Client: The surface this antibody Fv covers is an arginine-rich helix and the neighboring strands of the ribonuclease P protein component from an Actinomycetes bacterium.

The target sequence is: MLPRHNRIVEPGDFRQVVRRGDKRVTAHLIVYRCPSELVRVGVIVTAKCGNAVVRNTLRRRTRAITRTLIDGGSLTGDVIFRFRCEGSVPSFIELKSEIDDAVSAWSRP

The starting heavy and light chains are: VH: EVQLQESGAELVRPGTSVKMSCKAAGYSIKDHFMGWVKQRPGHGLEWIGDIITGNGLINYNEKFKGKATLTADTSSSTAYMQLSSLTSEDSALYYCARTSERIRHAYGYWGQGTLVTVSA VL: DIVMTQSPASLSASVGETVTITCRASENINNYLTWYQQKQGKSPQLLVYNANKLAEGVPSRFSGSGSGTQFSLKINSLQPEDFGSYYCQHDRTSPLTFGTGTKLEIK

Predicted complex (target, then binder):
Amino acid sequence: MLPRHNRIVEPGDFRQVVRRGDKRVTAHLIVYRCPSELVRVGVIVTAKCGNAVVRNTLRRRTRAITRTLIDGGSLTGDVIFRFRCEGSVPSFIELKSEIDDAVSAWSRP
Amino acid sequence: EVQLQESGAELVRPGTSVKMSCKAAGYSIKDHFMGWVKQRPGHGLEWIGDIITGNGLINYNEKFKGKATLTADTSSSTAYMQLSSLTSEDSALYYCARTSERIRHAYGYWGQGTLVTVSA
Amino acid sequence: DIVMTQSPASLSASVGETVTITCRASENINNYLTWYQQKQGKSPQLLVYNANKLAEGVPSRFSGSGSGTQFSLKINSLQPEDFGSYYCQHDRTSPLTFGTGTKLEIK
């Protein structure tokens, strides 16, 4: 479970990362990042992704994957994972691969 | 060029609601903030809030929370704002405005404005 | 809320003059400042973003400067189409707020 201090909770903070952050698009995600001494993760899932069970599963999986990246030191800053949900929902393997790819792009200069 | 076409002027009575629209021609509104701005003589410009289409993120100025409701329909590239419980203080010109893909933090495109007049 | 105060509220100038208008933020907004121009009866138009970057199509006679709490918009060699109102706006935090406005009139 991702601790509360590693979560973006304020709507204004979400807005700022989306407006000011670097953007990457993957098959199932739009990923935004602002550099920060904090390490915080936000997840955006809409009704297009499915019912409440599906949406909670996507949130839980995203938080679990990012917890591992935070613990390993490879994820820094404020990062938002927005699900596109255009026709398909990612499998766990797809989700992990896309998150790993997006995060690795920002851990390099 | 991106053009934002707002719905026509409204003459309405106090206590009612009005819903205005902002249609974006020639682009997808999916990854852009569509903002709404109120202008009255002597009061300058006031930010009401904005919405990123696909309904992933909606932000309101606290002053307008409960007054304004922002929605969007990506299939028609149209954003909406509803104002409820209208009073004379709501009489104003209302602009929609959109960010661009490159500049997501400033409103590069503006509609022509929707004039709302609240009169008994 | 961050209060944005513009100065002067109005000024008169002749074509060919150089003018500077200022915008003060009640707290640090870094360089998260935007300038808009609004001509009489028209919608606002983006002039400057990130305090000093010109929007596409904006003539080079416009320039923005400043950071933190103090910002300026300078217009060199005024043209007839430059008269109207100017507003600054921050996007440092929610809510976004606009400056009080500066009306630039032909002398």

Consultant: Every structure here is computed, as is every verdict on whether a mutation strengthens binding, weakens it or leaves it alone; nothing is measured. Numbering is sequential along each chain, with no antibody scheme.

Client: What happens with heavy p.Phe33Met and p.Ala106Pro?

Consultant: The pair is computed to be highly unfavorable. Heavy Phe33 in CDR-H1 rests against target Arg15, Val18 and Arg19, while heavy Ala106 in CDR-H3 only grazes Arg19. The variant has no reliable predicted pose. Losing the flat ring or constraining the loop with proline could be responsible.

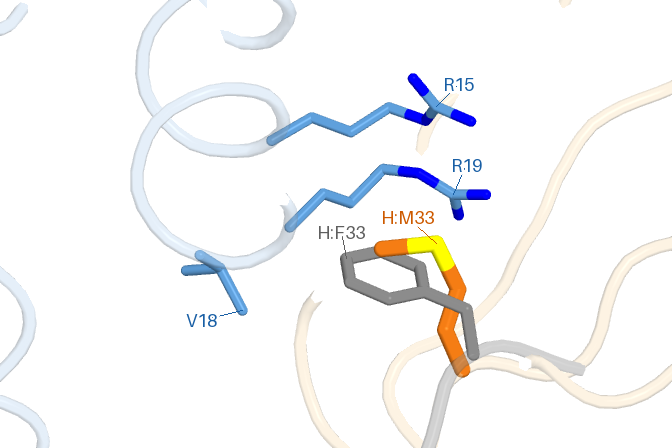
Heavy p.Phe33Met is overlaid on the earlier pose, with the old side chain gray, the new one orange, and target Arg15, Val18 and Arg19 blue. Only one of the repeated predictions is pictured each time, with dashes for its possible hydrogen bonds; the text goes by what most predictions agree on, which may be fewer bonds.

Client: And light p.Arg92Tyr with p.Leu96Phe?

Consultant: That variant is a much poorer predicted binder. In CDR-L3, light Arg92 brushes target Gln16 and light Leu96 lies against target Arg15. With the aromatic replacements, no convincing pose emerges. Crowding is plausible, but neither mutation can be singled out.

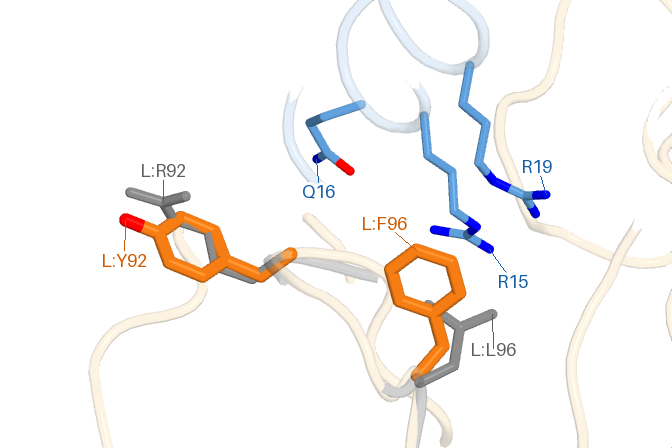
Light p.Arg92Tyr and p.Leu96Phe are overlaid on the earlier pose near target Arg15, Gln16 and Arg19.

Client: What about heavy p.Asp31Tyr alone?

Consultant: It is strongly disfavored by the calculation. Heavy Asp31 in CDR-H1 forms salt bridges with target Lys23 and Arg82, whereas the tyrosine variant cannot be placed with confidence. This basic strand surface probably suits a small carboxylate better than a large neutral ring.

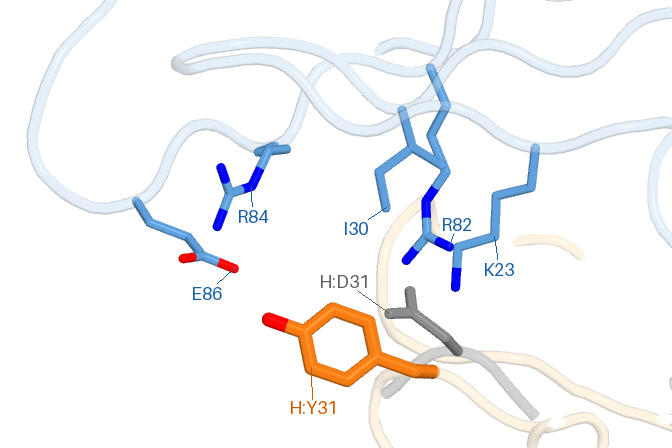
Heavy p.Asp31Tyr is overlaid on the earlier pose near target Lys23, Arg82 and Arg84.

Client: How does heavy p.Asn59Gly fare?

Consultant: It is expected to help, and this variant becomes the reference. Heavy Asn59 in CDR-H2 sits against target Pro11 and Arg15; glycine hardly reaches Arg15. That arginine gains a hydrogen bond from light Ser94 and loses its packing with light Leu96. Removing the side chain may let it settle differently between the chains.

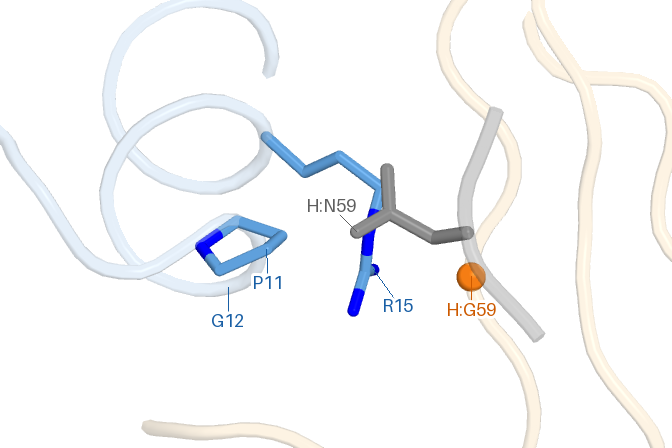
Heavy p.Asn59Gly appears with target Pro11, Gly12 and Arg15.

Client: What about heavy p.Leu57Asp with light p.Ser94Asp?

Consultant: Predicted binding is about unchanged, so the reference stays. Heavy Leu57 in CDR-H2 covers target Phe14, Arg15 and Val18; aspartate instead makes a salt bridge and a backbone hydrogen bond with Arg15. In CDR-L3, light Asp94 replaces serine's hydrogen bond with salt bridges to target Arg15 and Arg19. The cost of stripping water from these charges, plus the lost leucine packing, may cancel the gains.

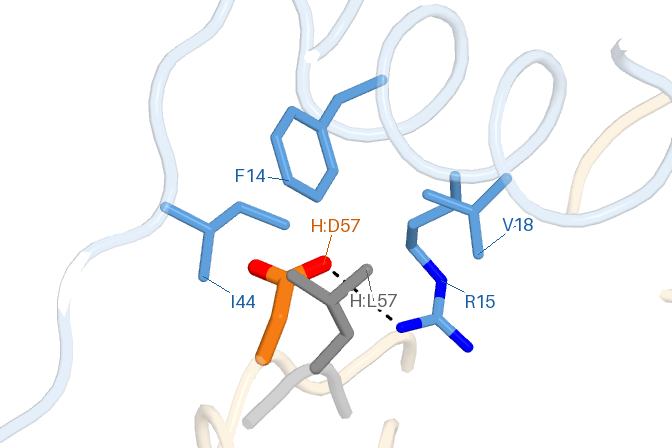
Heavy p.Leu57Asp appears with target Phe14, Arg15, Val18 and Ile44.

Client: And heavy p.Asp31Gly with p.Leu57Ile?

Consultant: Together they are computed to be unfavorable. Heavy Gly31 keeps only a faint contact with target Arg82 in place of the salt bridge. Heavy Ile57 retains target Arg15 but trades Phe14 and Val18 for Ile44, and light Ser94 loses its hydrogen bond. The missing carboxylate would fit the earlier tyrosine result, though isoleucine may contribute.

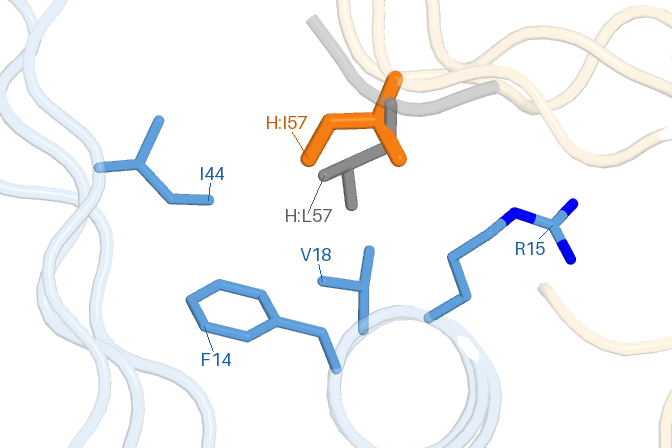
Heavy p.Leu57Ile appears with target Phe14, Arg15, Val18 and Ile44.

Client: What do heavy p.Gly54Asp and light p.Tyr32Trp do?

Consultant: They are computed to be roughly neutral and are not kept. In CDR-H2, heavy Gly54's backbone hydrogen bond to target Arg82 gives way to aspartate packing against target Thr46. In CDR-L1, light Trp32 preserves tyrosine's contact with target Arg20 and also reaches Gln16. Either ring seems able to lie against that arginine, although opposing effects could be hidden in the pair.

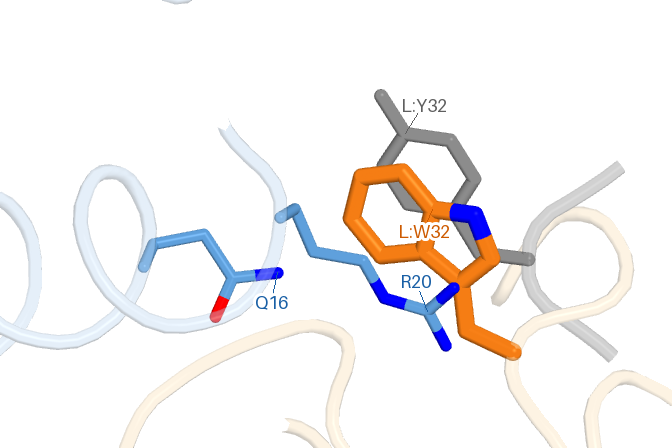
Light p.Tyr32Trp appears with target Gln16 and Arg20.

Client: How about heavy p.Phe33Tyr with light p.Arg92Ser?

Consultant: That combination is expected to hurt badly. In the reference, heavy Phe33 contacts target Val18 and Arg19, and light Arg92 makes a backbone hydrogen bond with target Gln16. The variant yields no dependable pose. An added hydroxyl may fit poorly beside the nonpolar valine, but the serine could equally matter.

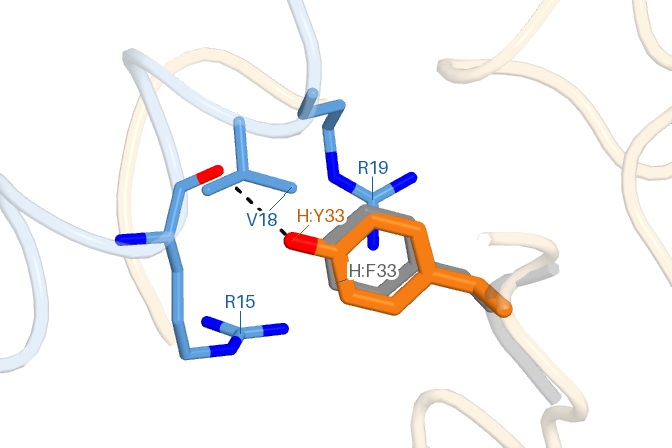
Heavy p.Phe33Tyr appears with target Arg15, Val18 and Arg19.

Client: And heavy p.Arg104Gly with light p.Leu96Pro?

Consultant: This is a far poorer predicted binder. Heavy Arg104 in CDR-H3 hydrogen-bonds to the backbone of target Val18 and Gly21 and, like light Leu96, presses against target Arg19. Both replacements merely skim Arg19. Other contacts disappear too, including heavy Glu101's salt bridge to target Lys23. Arginine probably suits the exposed carbonyls at the helix end, and proline may also distort CDR-L3.

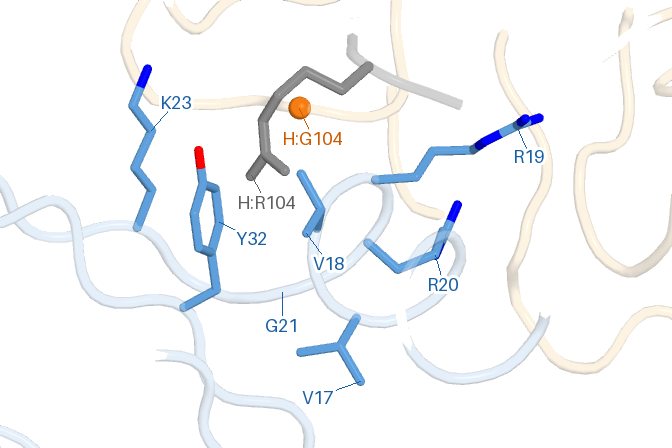
Heavy p.Arg104Gly appears with target Val18, Arg19, Gly21 and Lys23.

Client: What comes of heavy p.Ile58Val with p.Glu101Arg?

Consultant: The calculation disfavors them. Heavy position 58 in CDR-H2 loses its marginal contact with target Arg15. In CDR-H3, the salt bridge to target Lys23 vanishes, and in a different pose heavy Arg101 meets target Asp101 and hydrogen-bonds to target Ser104. Reversing the charge beside a lysine may drive that move.

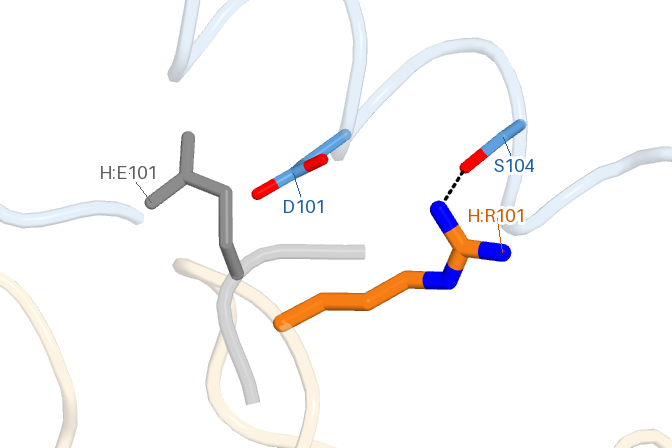
Heavy p.Glu101Arg appears with target Asp101 and Ser104, with the old binder overlaid on the new pose.

Client: What about heavy p.Gly59Asn with light p.Arg92Tyr?

Consultant: These are computed to be very unfavorable. Heavy Gly59 grazes target Arg15, and light Arg92 has its backbone bond to target Gln16; the variant offers no trustworthy pose for comparison. Restoring asparagine undoes an earlier predicted gain, but tyrosine's share is unresolved.

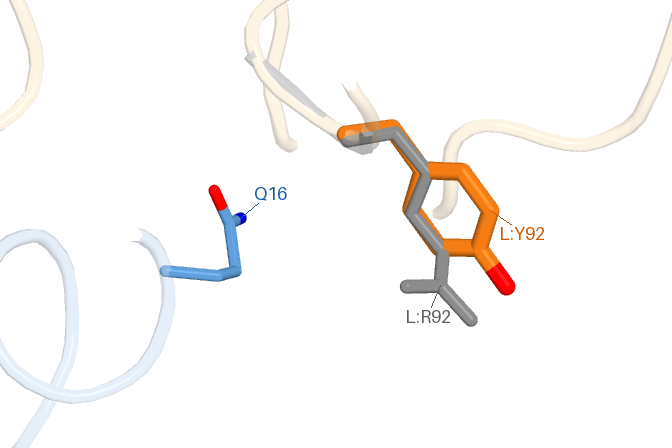
Light p.Arg92Tyr is overlaid on the earlier pose near target Gln16.

Client: And heavy p.Asn55Val with light p.Lys53Ser?

Consultant: This variant is a better predicted binder and becomes the reference. In CDR-H2, heavy Val55 keeps asparagine's packing against target Ile44 and Arg82 but gives up the hydrogen bond to Arg82. Heavy Ile52 gains contact with target Arg15 and Val18, while heavy Leu57 leaves Val18 and light Ser94 loses its bond to Arg15. Light position 53 in CDR-L2 has no lasting target contact either way. A nonpolar neighbor may suit target Ile44, and removing a lysine may ease repulsion from this basic surface; their contributions cannot be separated.

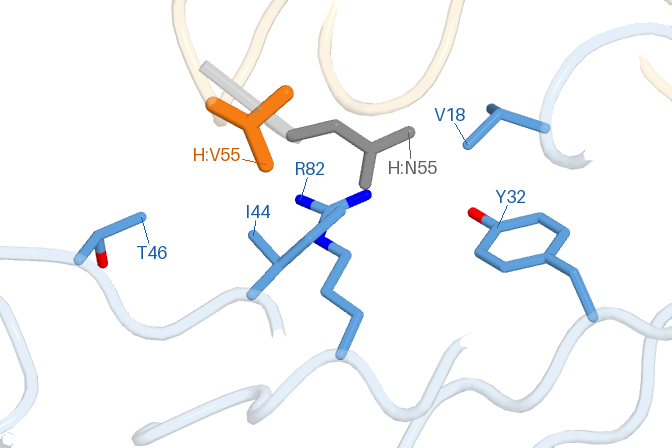
Heavy p.Asn55Val appears with target Val18, Tyr32, Ile44, Thr46 and Arg82.

Client: How do heavy p.Phe33Arg and light p.Asn50Arg fare?

Consultant: They are heavily disfavored by the calculation. Heavy Phe33 lies against target Val18 and Arg19, and light Asn50 in CDR-L2 hydrogen-bonds to target Arg20. With arginines at both, the pose is uncertain. Repulsion from the arginine-rich helix is a likely reason.

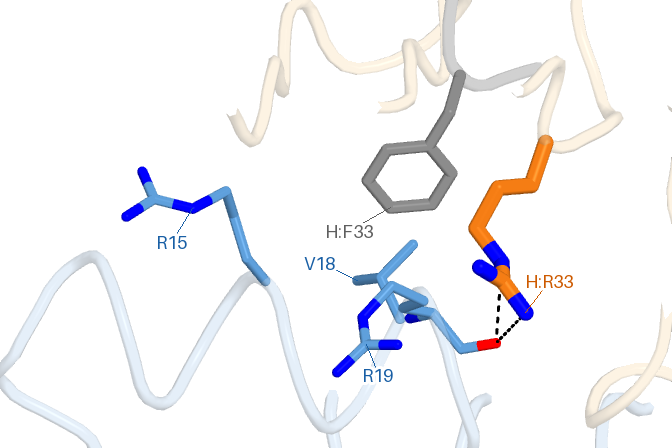
Heavy p.Phe33Arg appears with target Arg15, Val18 and Arg19.

Client: What about heavy p.Val55Asn with light p.Arg92Tyr?

Consultant: The pair is expected to hurt. Heavy Asn55 keeps its packing and recovers the hydrogen bond to target Arg82, while heavy Ile52 loses contact with target Arg15. Light Tyr92 retains the backbone bond to target Gln16. The regained bond apparently does not offset the costs, whichever mutation brings them.

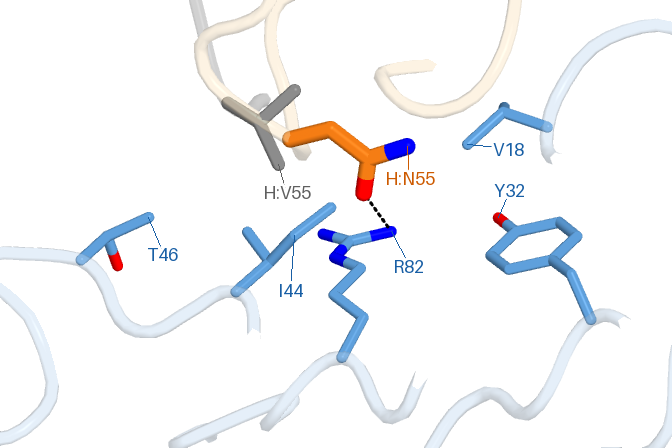
Heavy p.Val55Asn appears with target Val18, Tyr32, Ile44, Thr46 and Arg82.

Client: And heavy p.Ile51Tyr with light p.Pro95Gln?

Consultant: They are favored by the calculation, and both join the reference. Neither position, in CDR-H2 and CDR-L3 respectively, contacts the target consistently before or after. Nearby, heavy Leu57 regains target Val18, light Ser94 meets target Gly12, and the backbone bond to target Gln16 passes from light Arg92 to Thr93. Heavy Lys30 loses a salt bridge to target Glu86, and heavy Ile52 leaves target Arg15. The loops may be reshaped, but the contacts do not clearly explain the gain.

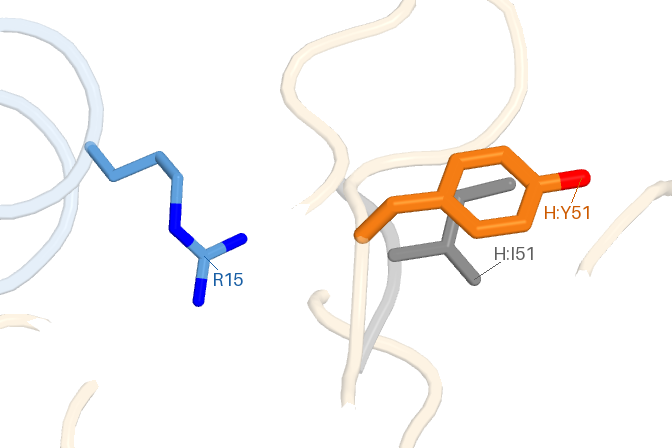
Heavy p.Ile51Tyr appears with target Arg15.

Client: Which design comes out best overall?

Consultant: The one carrying heavy p.Ile51Tyr, p.Asn55Val and p.Asn59Gly with light p.Lys53Ser and p.Pro95Gln. It is a far better predicted binder than the start, with a confidently modelled interface.

Its sequences are: VH: EVQLQESGAELVRPGTSVKMSCKAAGYSIKDHFMGWVKQRPGHGLEWIGDYITGVGLIGYNEKFKGKATLTADTSSSTAYMQLSSLTSEDSALYYCARTSERIRHAYGYWGQGTLVTVSA VL: DIVMTQSPASLSASVGETVTITCRASENINNYLTWYQQKQGKSPQLLVYNANSLAEGVPSRFSGSGSGTQFSLKINSLQPEDFGSYYCQHDRTSQLTFGTGTKLEIK

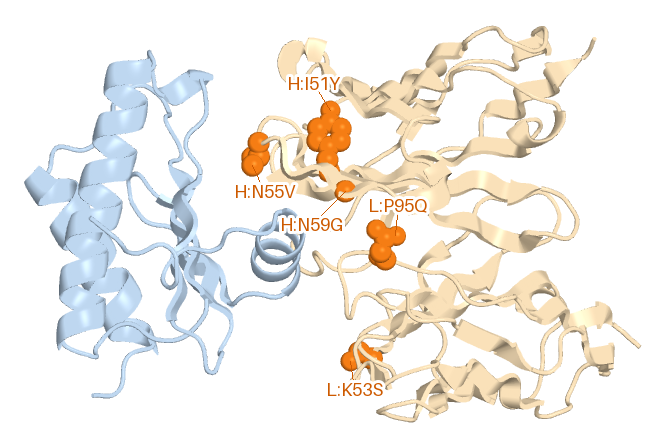
The whole complex shows the target in pale blue and the binder in pale orange, with side chains that differ from the start as orange spheres.

Client: So what does this target want from a binder?

Consultant: The predictions favor acidic partners for its arginines: heavy Asp31 for target Arg82, heavy Asp50 for target Arg15 and Arg19, and light Asp91 for target Arg20, although only Asp31 is probed by mutation. Aromatic and aliphatic side chains cover the helix at heavy Phe33 and Leu57 and light Tyr32 and Leu96, while heavy Arg104 bonds to the backbone at its end. Glycine is favored over asparagine at heavy 59 and, on paired evidence only, a small nonpolar residue at heavy 55.

The calculations argue against removing the acid at heavy 31 or placing new positive charges against this surface. Every variant replacing heavy Phe33 or Arg104, or light Arg92 or Leu96, is a poorer predicted binder, though each carries a second mutation. Extra salt bridges or hydrogen bonds alone do not guarantee a predicted gain.